The target is a bacterial protein of the tautomerase family. Its binding site is built around two beta strands, with neighboring helices and loops supplying a mix of hydrophobic and positively charged side chains. The binder is a 68-residue miniprotein with one strand and three helices.

Target sequence: MCRPKLSEVVHSCLVYALALPVKKRFQRFFPLTADDFIFPSDRSAHYTIVEIYMFEGRSEAAKKRLIRLLFERFAAELNYDVNDLEVNLIETPRANWGIRGRPGDELALSYDVEV

Starting binder: SYFGDGSGPLPIEIYVEDALEFLQDVRTEEDYDAFVRFLLVNRGAESIDELSDEDQRLVAIARRKAEQ

In silico complex, binder last:
Amino acid sequence: MCRPKLSEVVHSCLVYALALPVKKRFQRFFPLTADDFIFPSDRSAHYTIVEIYMFEGRSEAAKKRLIRLLFERFAAELNYDVNDLEVNLIETPRANWGIRGRPGDELALSYDVEV
Amino acid sequence: SYFGDGSGPLPIEIYVEDALEFLQDVRTEEDYDAFVRFLLVNRGAESIDELSDEDQRLVAIARRKAEQ
């Protein structure tokens, strides 16, 4: 299994499940040795944890659809055992996420003055 | 390779686009349609009038940007 294929499968799931712009791919992969990634023996050497940081506001249905699609696509396209994938969705209020030089909840002010 | 030899377990961090970031890039009618779909999908809504007042305001902004 290689990083380009893994990156494509993850991104395609996000685009499909969340209707994201195709060009907006933000991914970091963390190379770990066996000494730095310890997990129980019922996982294989392909054990993967996908942590997805997102702003609050998405419906429960949208989040569950994403999780289910990730499991389906990892199994079908990457030949993953169901026990080798874990998905964690981490929601953050806009005020707690600094982006474009300000707290995320302050981005809306610039759009208000465009009228 | 990120996997060393192209295999092995790796943590992955993903950052998902916010509606305000998406709105920055709206330029065309196609972008507007995609933005509306994005909001409906992510809010669990079936139509614009089911969206919050804030999100409906964002749709209006996106419409104006697409008409420029």

The binder's strand, residues 11 to 16, lies between the target's two strands and forms backbone hydrogen bonds with both, while its first helix rests near target Arg100 and Tyr111. All structures and binding changes here are computed, and none has been confirmed by measurement. Each variant is compared with the parent sequence, meaning the best design so far, and substitutions always refer to the binder.

## Variant 1: Tyr2Phe/Tyr15Phe

Tyr2, in the opening loop, touches target Pro31, and Tyr15, on the strand, lies against target Phe26 and Trp97. The bottom line on removing both hydroxyls is no real change in predicted binding, so the parent stays.

Phe2 shifts to target Arg3 and Leu6, while Phe15 keeps the old partners and adds Arg28 and Tyr53. The ring at 15 probably matters more than its hydroxyl.

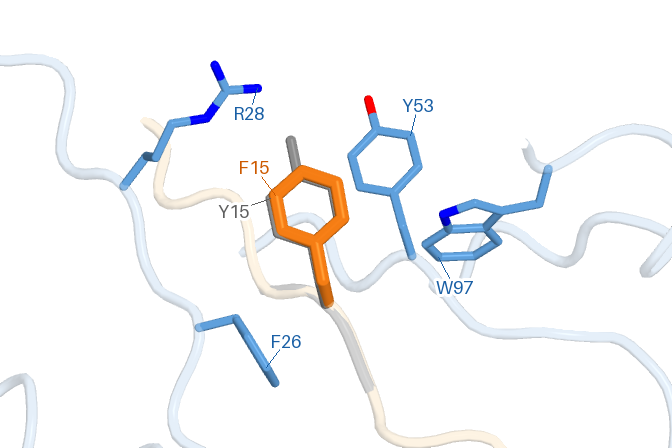
Tyr15Phe beside target Phe26, Arg28, Tyr53 and Trp97, with the old side chain gray, the new one orange and target residues blue. Here and below, any dashes link polar atoms that lie close in one sampled model; only those that persist from model to model count as bonds in the text.

## Variant 2: Pro11Arg/Glu13Val

On the strand, Pro11 touches target Phe30 and Leu32. Glu13 forms a salt bridge with target Arg28 but also sits close to the target's negative Glu51. Swap in arginine and valine and the model gives a stronger binder, which becomes the parent.

Arg11 forms a salt bridge with Glu51, and Val13 rests against target Phe30 and Tyr53. Replacing a charge clash with an attraction plausibly explains the gain, along with valine's preference for strands, though the two effects are not separated.

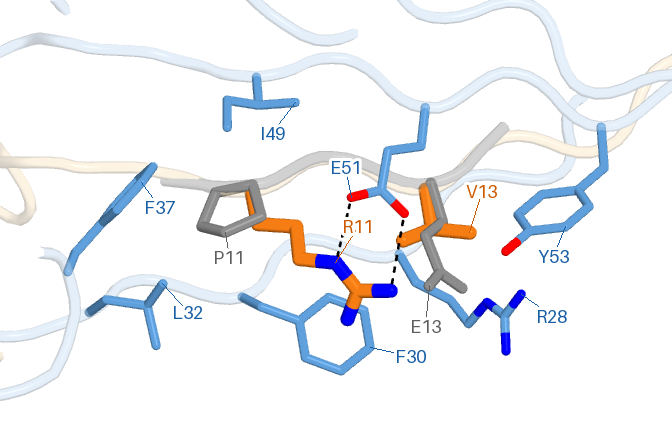
Pro11Arg and Glu13Val with target Arg28, Phe30, Glu51 and Tyr53.

## Variant 3: Tyr2Phe/Arg11Pro/Gln24Glu

Tyr2 touches target Pro31, Arg11 pairs with target Glu51, and Gln24, in the first helix, leans on target Arg100. This mutant should bind less avidly than the parent and is dropped.

Phe2 moves to target Ala45, and Glu24 gains a salt bridge with Arg100. Proline, however, gives up the Glu51 bridge, and neighboring binder Leu10 loses a backbone hydrogen bond to target Ile49. Those losses are the likeliest cause.

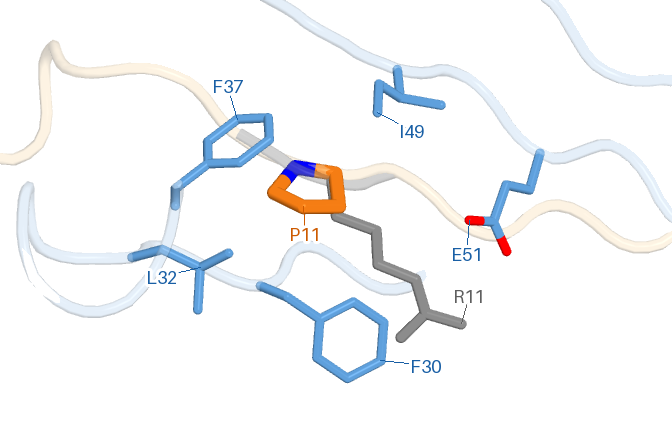
Arg11Pro with target Phe30, Leu32, Ile49 and Glu51.

## Variant 4: Ile12Phe/Val16Glu

Both strand residues occupy hydrophobic spots: Ile12 among target Leu6, Phe29, Thr48 and Val50, and Val16 against target Leu20 and Met54. The binder bearing these substitutions is predicted to engage less tightly, and the parent stays.

The model cannot place this variant reliably, so any explanation is tentative. A large ring may crowd position 12, or a charge may be costly to bury at 16.

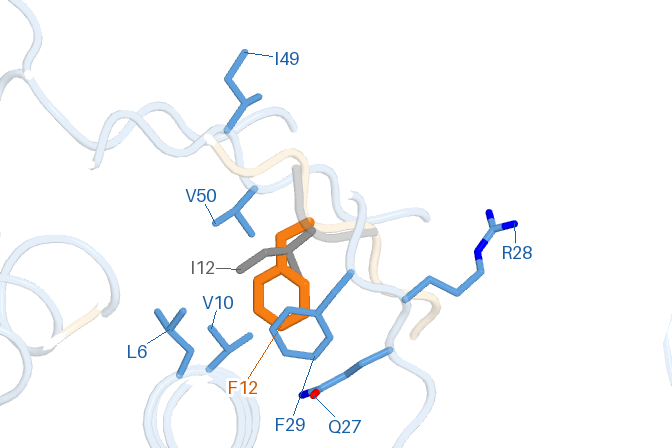
Ile12Phe with target Leu6, Val10, Phe29 and Val50.

## Variant 5: Val13Ile/Leu20Ser/Arg27Lys

Val13 touches target Phe30 and Tyr53. Binder Leu20, in the first helix, meets target Arg94, Leu107 and Ala108, while Arg27, in a loop, has no lasting partner. The change is computed to be about neutral and is not kept.

Ile13 adds contact with target Arg28, Ser20 retains only Leu107, and Lys27 stays free. Either these positions tolerate the swaps, or a gain offsets a loss.

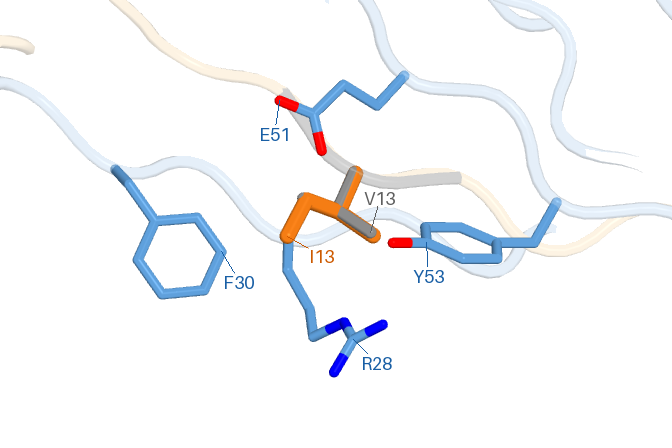
Val13Ile with target Arg28, Phe30, Glu51 and Tyr53.

## Variant 6: Leu10Val

Just before the strand, binder Leu10 lies against target Phe29, Phe30, Pro31 and Thr48. The verdict on valine is that predicted binding is essentially unaffected, so leucine stays.

Valine loses Phe30 but keeps the rest, along with backbone hydrogen bonds to target Tyr47 and Ile49. A long side chain seems unnecessary here.

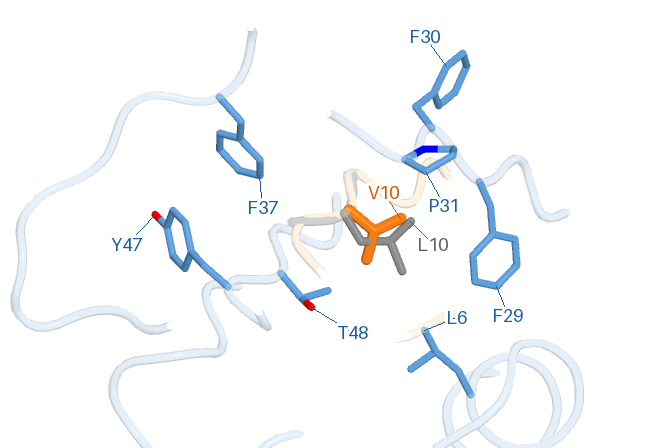
Leu10Val with target Phe29, Phe30, Pro31 and Thr48.

## Variant 7: Glu17Tyr

Just after the strand, Glu17 touches target Pro21 and forms a salt bridge with target Lys24. Put in tyrosine and the result is a much stronger predicted binder, the new parent.

The salt bridge goes, but the ring lies against both residues, and a backbone hydrogen bond to target Arg58 survives. Binder Tyr15 also reaches target Ile99, and Val16 reaches Arg58. An aromatic face probably covers proline and lysine's hydrocarbon stem better, which may be worth more than the ion pair.

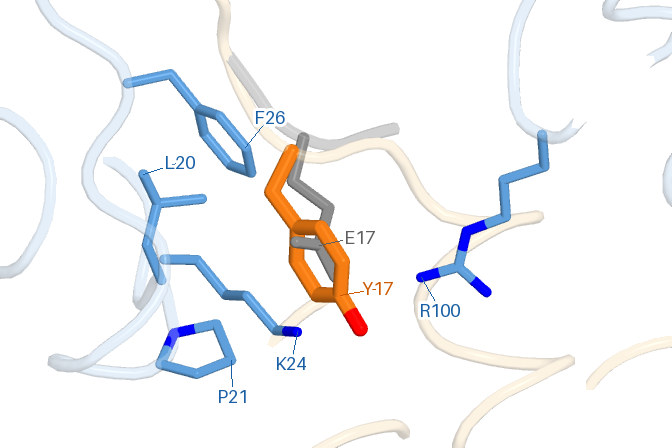
Glu17Tyr with target Leu20, Pro21, Lys24 and Phe26.

## Variant 8: Tyr2Phe/Asp18Asn

Tyr2 now has no consistent contact. Asp18, in the loop before the first helix, touches target Phe55 and forms a salt bridge with target Arg94. This mutant is expected to bind less avidly and is set aside.

Phe2 makes a backbone hydrogen bond to target His46. Asn18 keeps Phe55 but loses the bridge, and binder Glu21 loses its bridge to target Arg100. The missing negative charge is a reasonable suspect.

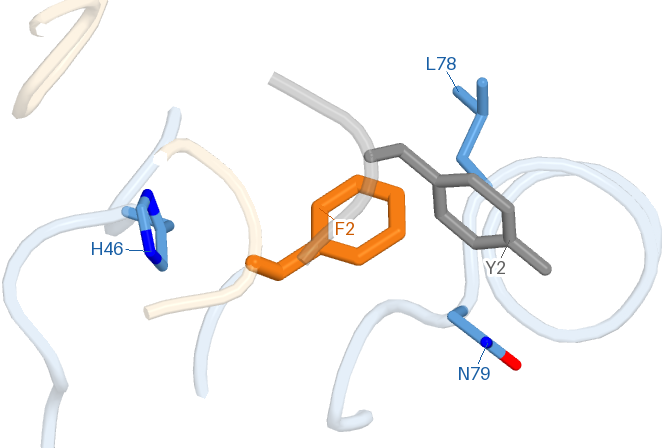
Tyr2Phe near target His46, Leu78 and Asn79, with the old binder laid onto the new pose.

## Variant 9: Arg11Phe/Gln24Trp

Arg11 pairs with target Glu51, and Gln24 hydrogen-bonds to target Arg100 and, through the backbone, Tyr111. With aromatics at both positions, the modelled binder engages far less tightly and is dropped.

Phe11 touches target Phe30, Ile49 and Glu51, and Trp24 touches Arg100, Leu107 and Tyr111. The polar bonds just described are gone, as is Asp18's salt bridge. Extra hydrophobic surface apparently cannot replace them.

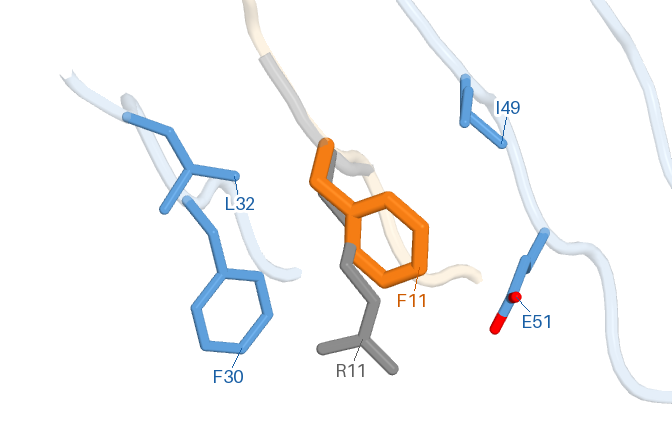
Arg11Phe with target Phe30, Leu32, Ile49 and Glu51.

## Variant 10: Val13Leu/Tyr15Leu/Glu21Asp

Val13 meets target Arg28, Phe30 and Tyr53, and Tyr15 meets target Phe26, Trp97 and Ile99. Glu21, in the first helix, pairs with target Arg100. The change hurts predicted binding badly, so the parent stays.

Leu13 now brushes target Glu51, Leu15 trades Ile99 for Tyr53, and Asp21 bridges to both Lys24 and Arg100. Meanwhile, binder Tyr17 leaves target Pro21 and Lys24. That displacement or the lost ring at 15 could be responsible, but no single substitution can be blamed.

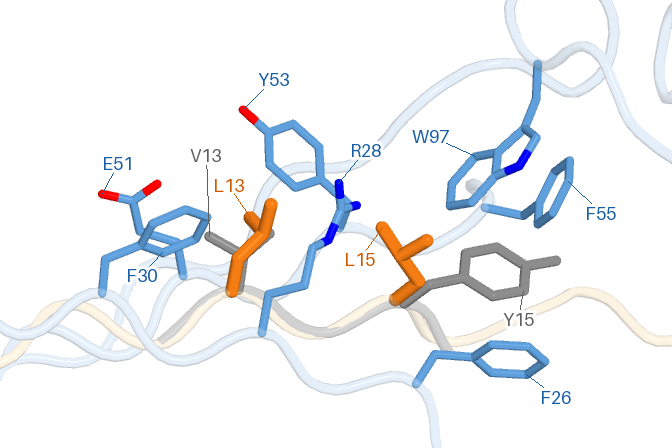
Val13Leu and Tyr15Leu with target Phe26, Phe30, Tyr53 and Trp97.

## Variant 11: Tyr2Leu/Pro9Ile/Ile14His

In the opening loop, Tyr2 is free and Pro9 touches target Phe37 and Phe39. On the strand, Ile14 nestles among target Val10, Leu14 and Ile52. The upshot is much poorer predicted binding, and nothing is kept.

Leu2 finds target Met1 and Leu6, while Ile9 retains only Phe37. His14 gains a hydrogen bond to the backbone of target Phe26 but loses Val10, Ile52 and a backbone bond to Glu51. A polar ring probably suits this greasy pocket poorly, though the loop changes may contribute.

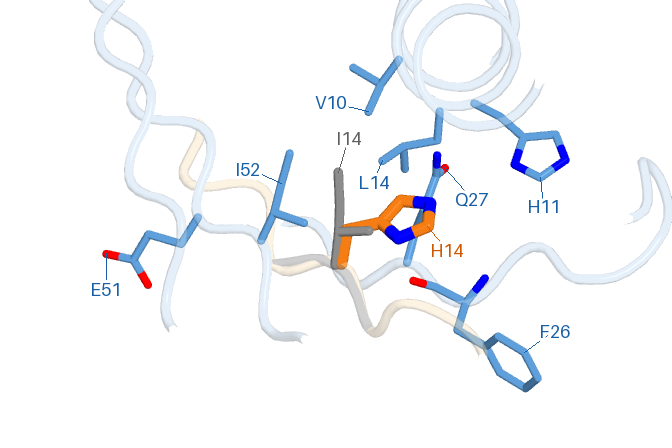
Ile14His with target Val10, Leu14, Phe26 and Ile52.

## Variant 12: Tyr15Trp

Tyr15 sits against target Phe26, Trp97 and Ile99. Swap in tryptophan and the binder comes out weaker in the model, so tyrosine stays.

The larger ring adds target Tyr53 and Phe55, but binder Val16 loses target Met54 and Arg58, and Asp18 loses Phe55. Tryptophan seems to make room at its neighbors' expense.

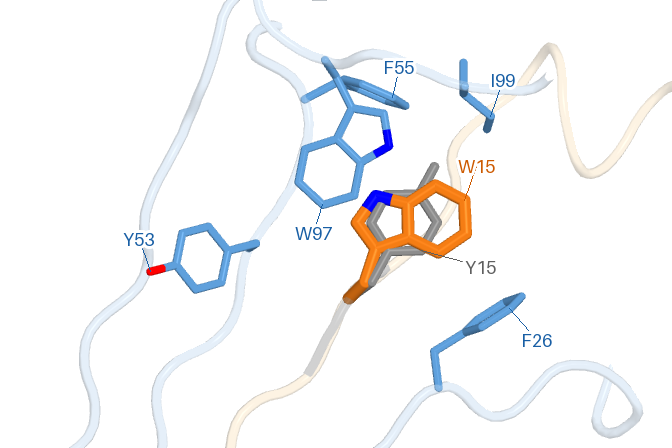
Tyr15Trp with target Phe26, Tyr53, Phe55, Trp97 and Ile99.

## Variant 13: Tyr2Phe/Leu10Ala/Leu20Ile

Tyr2 has no regular partner, binder Leu10 touches target Phe29, Pro31 and Thr48, and binder Leu20 meets target Arg94, Leu107 and Ala108. This mutant should bind more avidly, and all three substitutions carry forward.

Phe2 touches target Met1 and His46. Ala10 sits by target Pro31, Leu32 and Phe37, and binder Gly8 takes over Pro9's backbone bond to Leu32. Ile20 adds target Phe55, Gly104 and a backbone hydrogen bond to Tyr111. A resettled loop, a snugger helix or both could explain the gain.

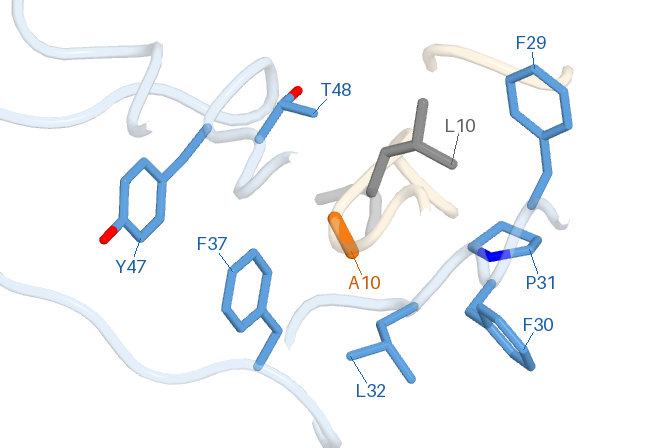
Leu10Ala with target Phe29, Pro31, Leu32 and Phe37.

## Variant 14: Tyr15Trp/Asp18Asn

Tyr15 still meets target Phe26, Trp97 and Ile99, while Asp18 now touches only target Phe55. The binder bearing both substitutions is predicted to engage less tightly and is discarded.

Trp15 loses Ile99 and spreads onto target Tyr53, Met54 and Phe55, while Asn18 keeps Phe55. The opening loop also loses contacts. The result fits the earlier setbacks involving each substitution.

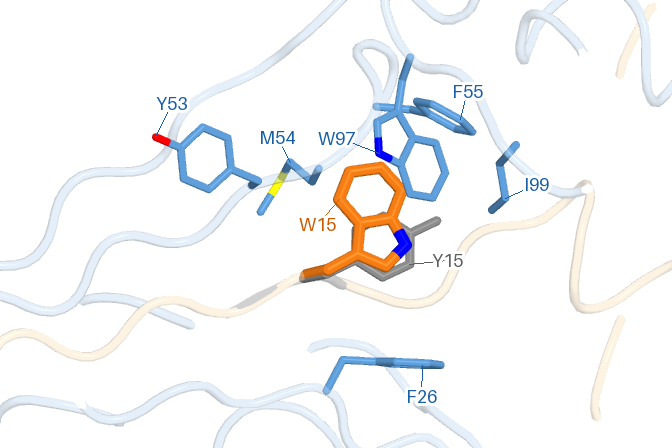
Tyr15Trp with target Phe26, Tyr53, Met54, Phe55 and Trp97.

## Variant 15: Lys65Ile

Lys65, in the third helix, makes no sustained contact with the target. The change is roughly neutral for modelled binding, so lysine stays.

Ile65 reaches target Tyr111, but binder Ile20 loses its hydrogen bond to that residue. Contacts at this edge may simply trade off.

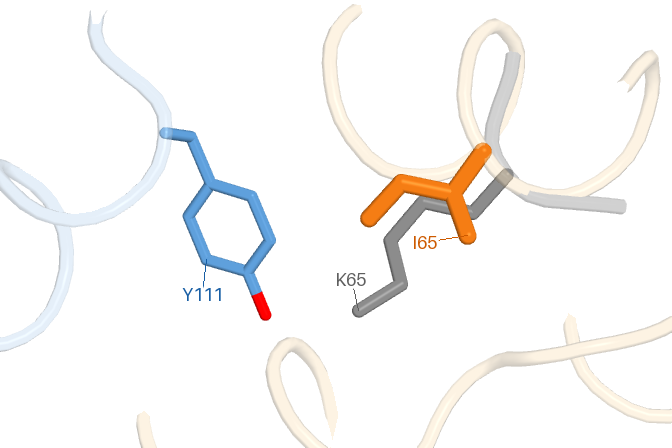
Lys65Ile beside target Tyr111.

## Variant 16: Asp18Asn

Asp18 rests against target Phe55. The bottom line on asparagine alone is much poorer predicted binding, and aspartate stays.

Asn18 keeps that contact, and although the opening loop shifts, the contacts do not explain so large a drop. This parent has no steady salt bridge from Asp18, so longer-range attraction to target Arg58 and Arg94 is one possibility. Every variant carrying Asn18 is predicted to bind less well than its parent.

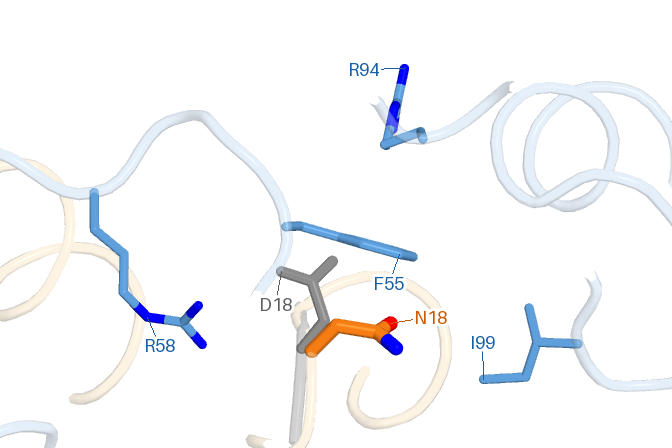
Asp18Asn with target Phe55, Arg58, Arg94 and Ile99.

## The best design

Variant 13 is the best overall, carrying Tyr2Phe/Leu10Ala/Pro11Arg/Glu13Val/Glu17Tyr/Leu20Ile. It is predicted to bind far better than the starting design, and its interface is modelled with confidence.

Final binder: SFFGDGSGPARIVIYVYDAIEFLQDVRTEEDYDAFVRFLLVNRGAESIDELSDEDQRLVAIARRKAEQ

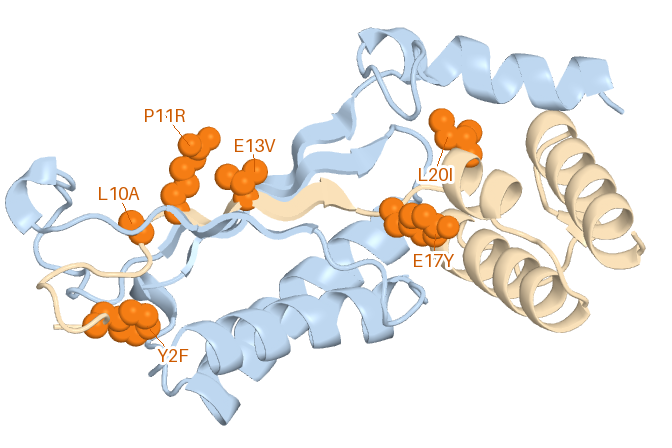
The whole final complex, with the target pale blue, the binder pale orange and side chains that differ from the start as orange spheres.

## What this target wants

The predictions favor a binder strand that pairs with both target strands, with aliphatic side chains at 12, 14 and 16 facing the hydrophobic pockets. On the other face, they favor arginine at 11 for target Glu51, valine or isoleucine at 13, and tyrosine or phenylalanine at 15. The clearest single-residue preferences follow the strand: tyrosine at 17 against target Pro21 and Lys24, and aspartate at 18.

Alanine at 10 and isoleucine at 20 are favored as part of a group, and Gln24 supplies polar contacts near target Arg100. Positions 2 and 65 show no clear preference.

The predictions argue against tryptophan at 15 and asparagine at 18. On the less direct evidence of combined substitutions, they also discourage losing Arg11, placing a negative charge beside target Glu51, and putting bulky or polar groups into the pockets at 12, 14 and 16.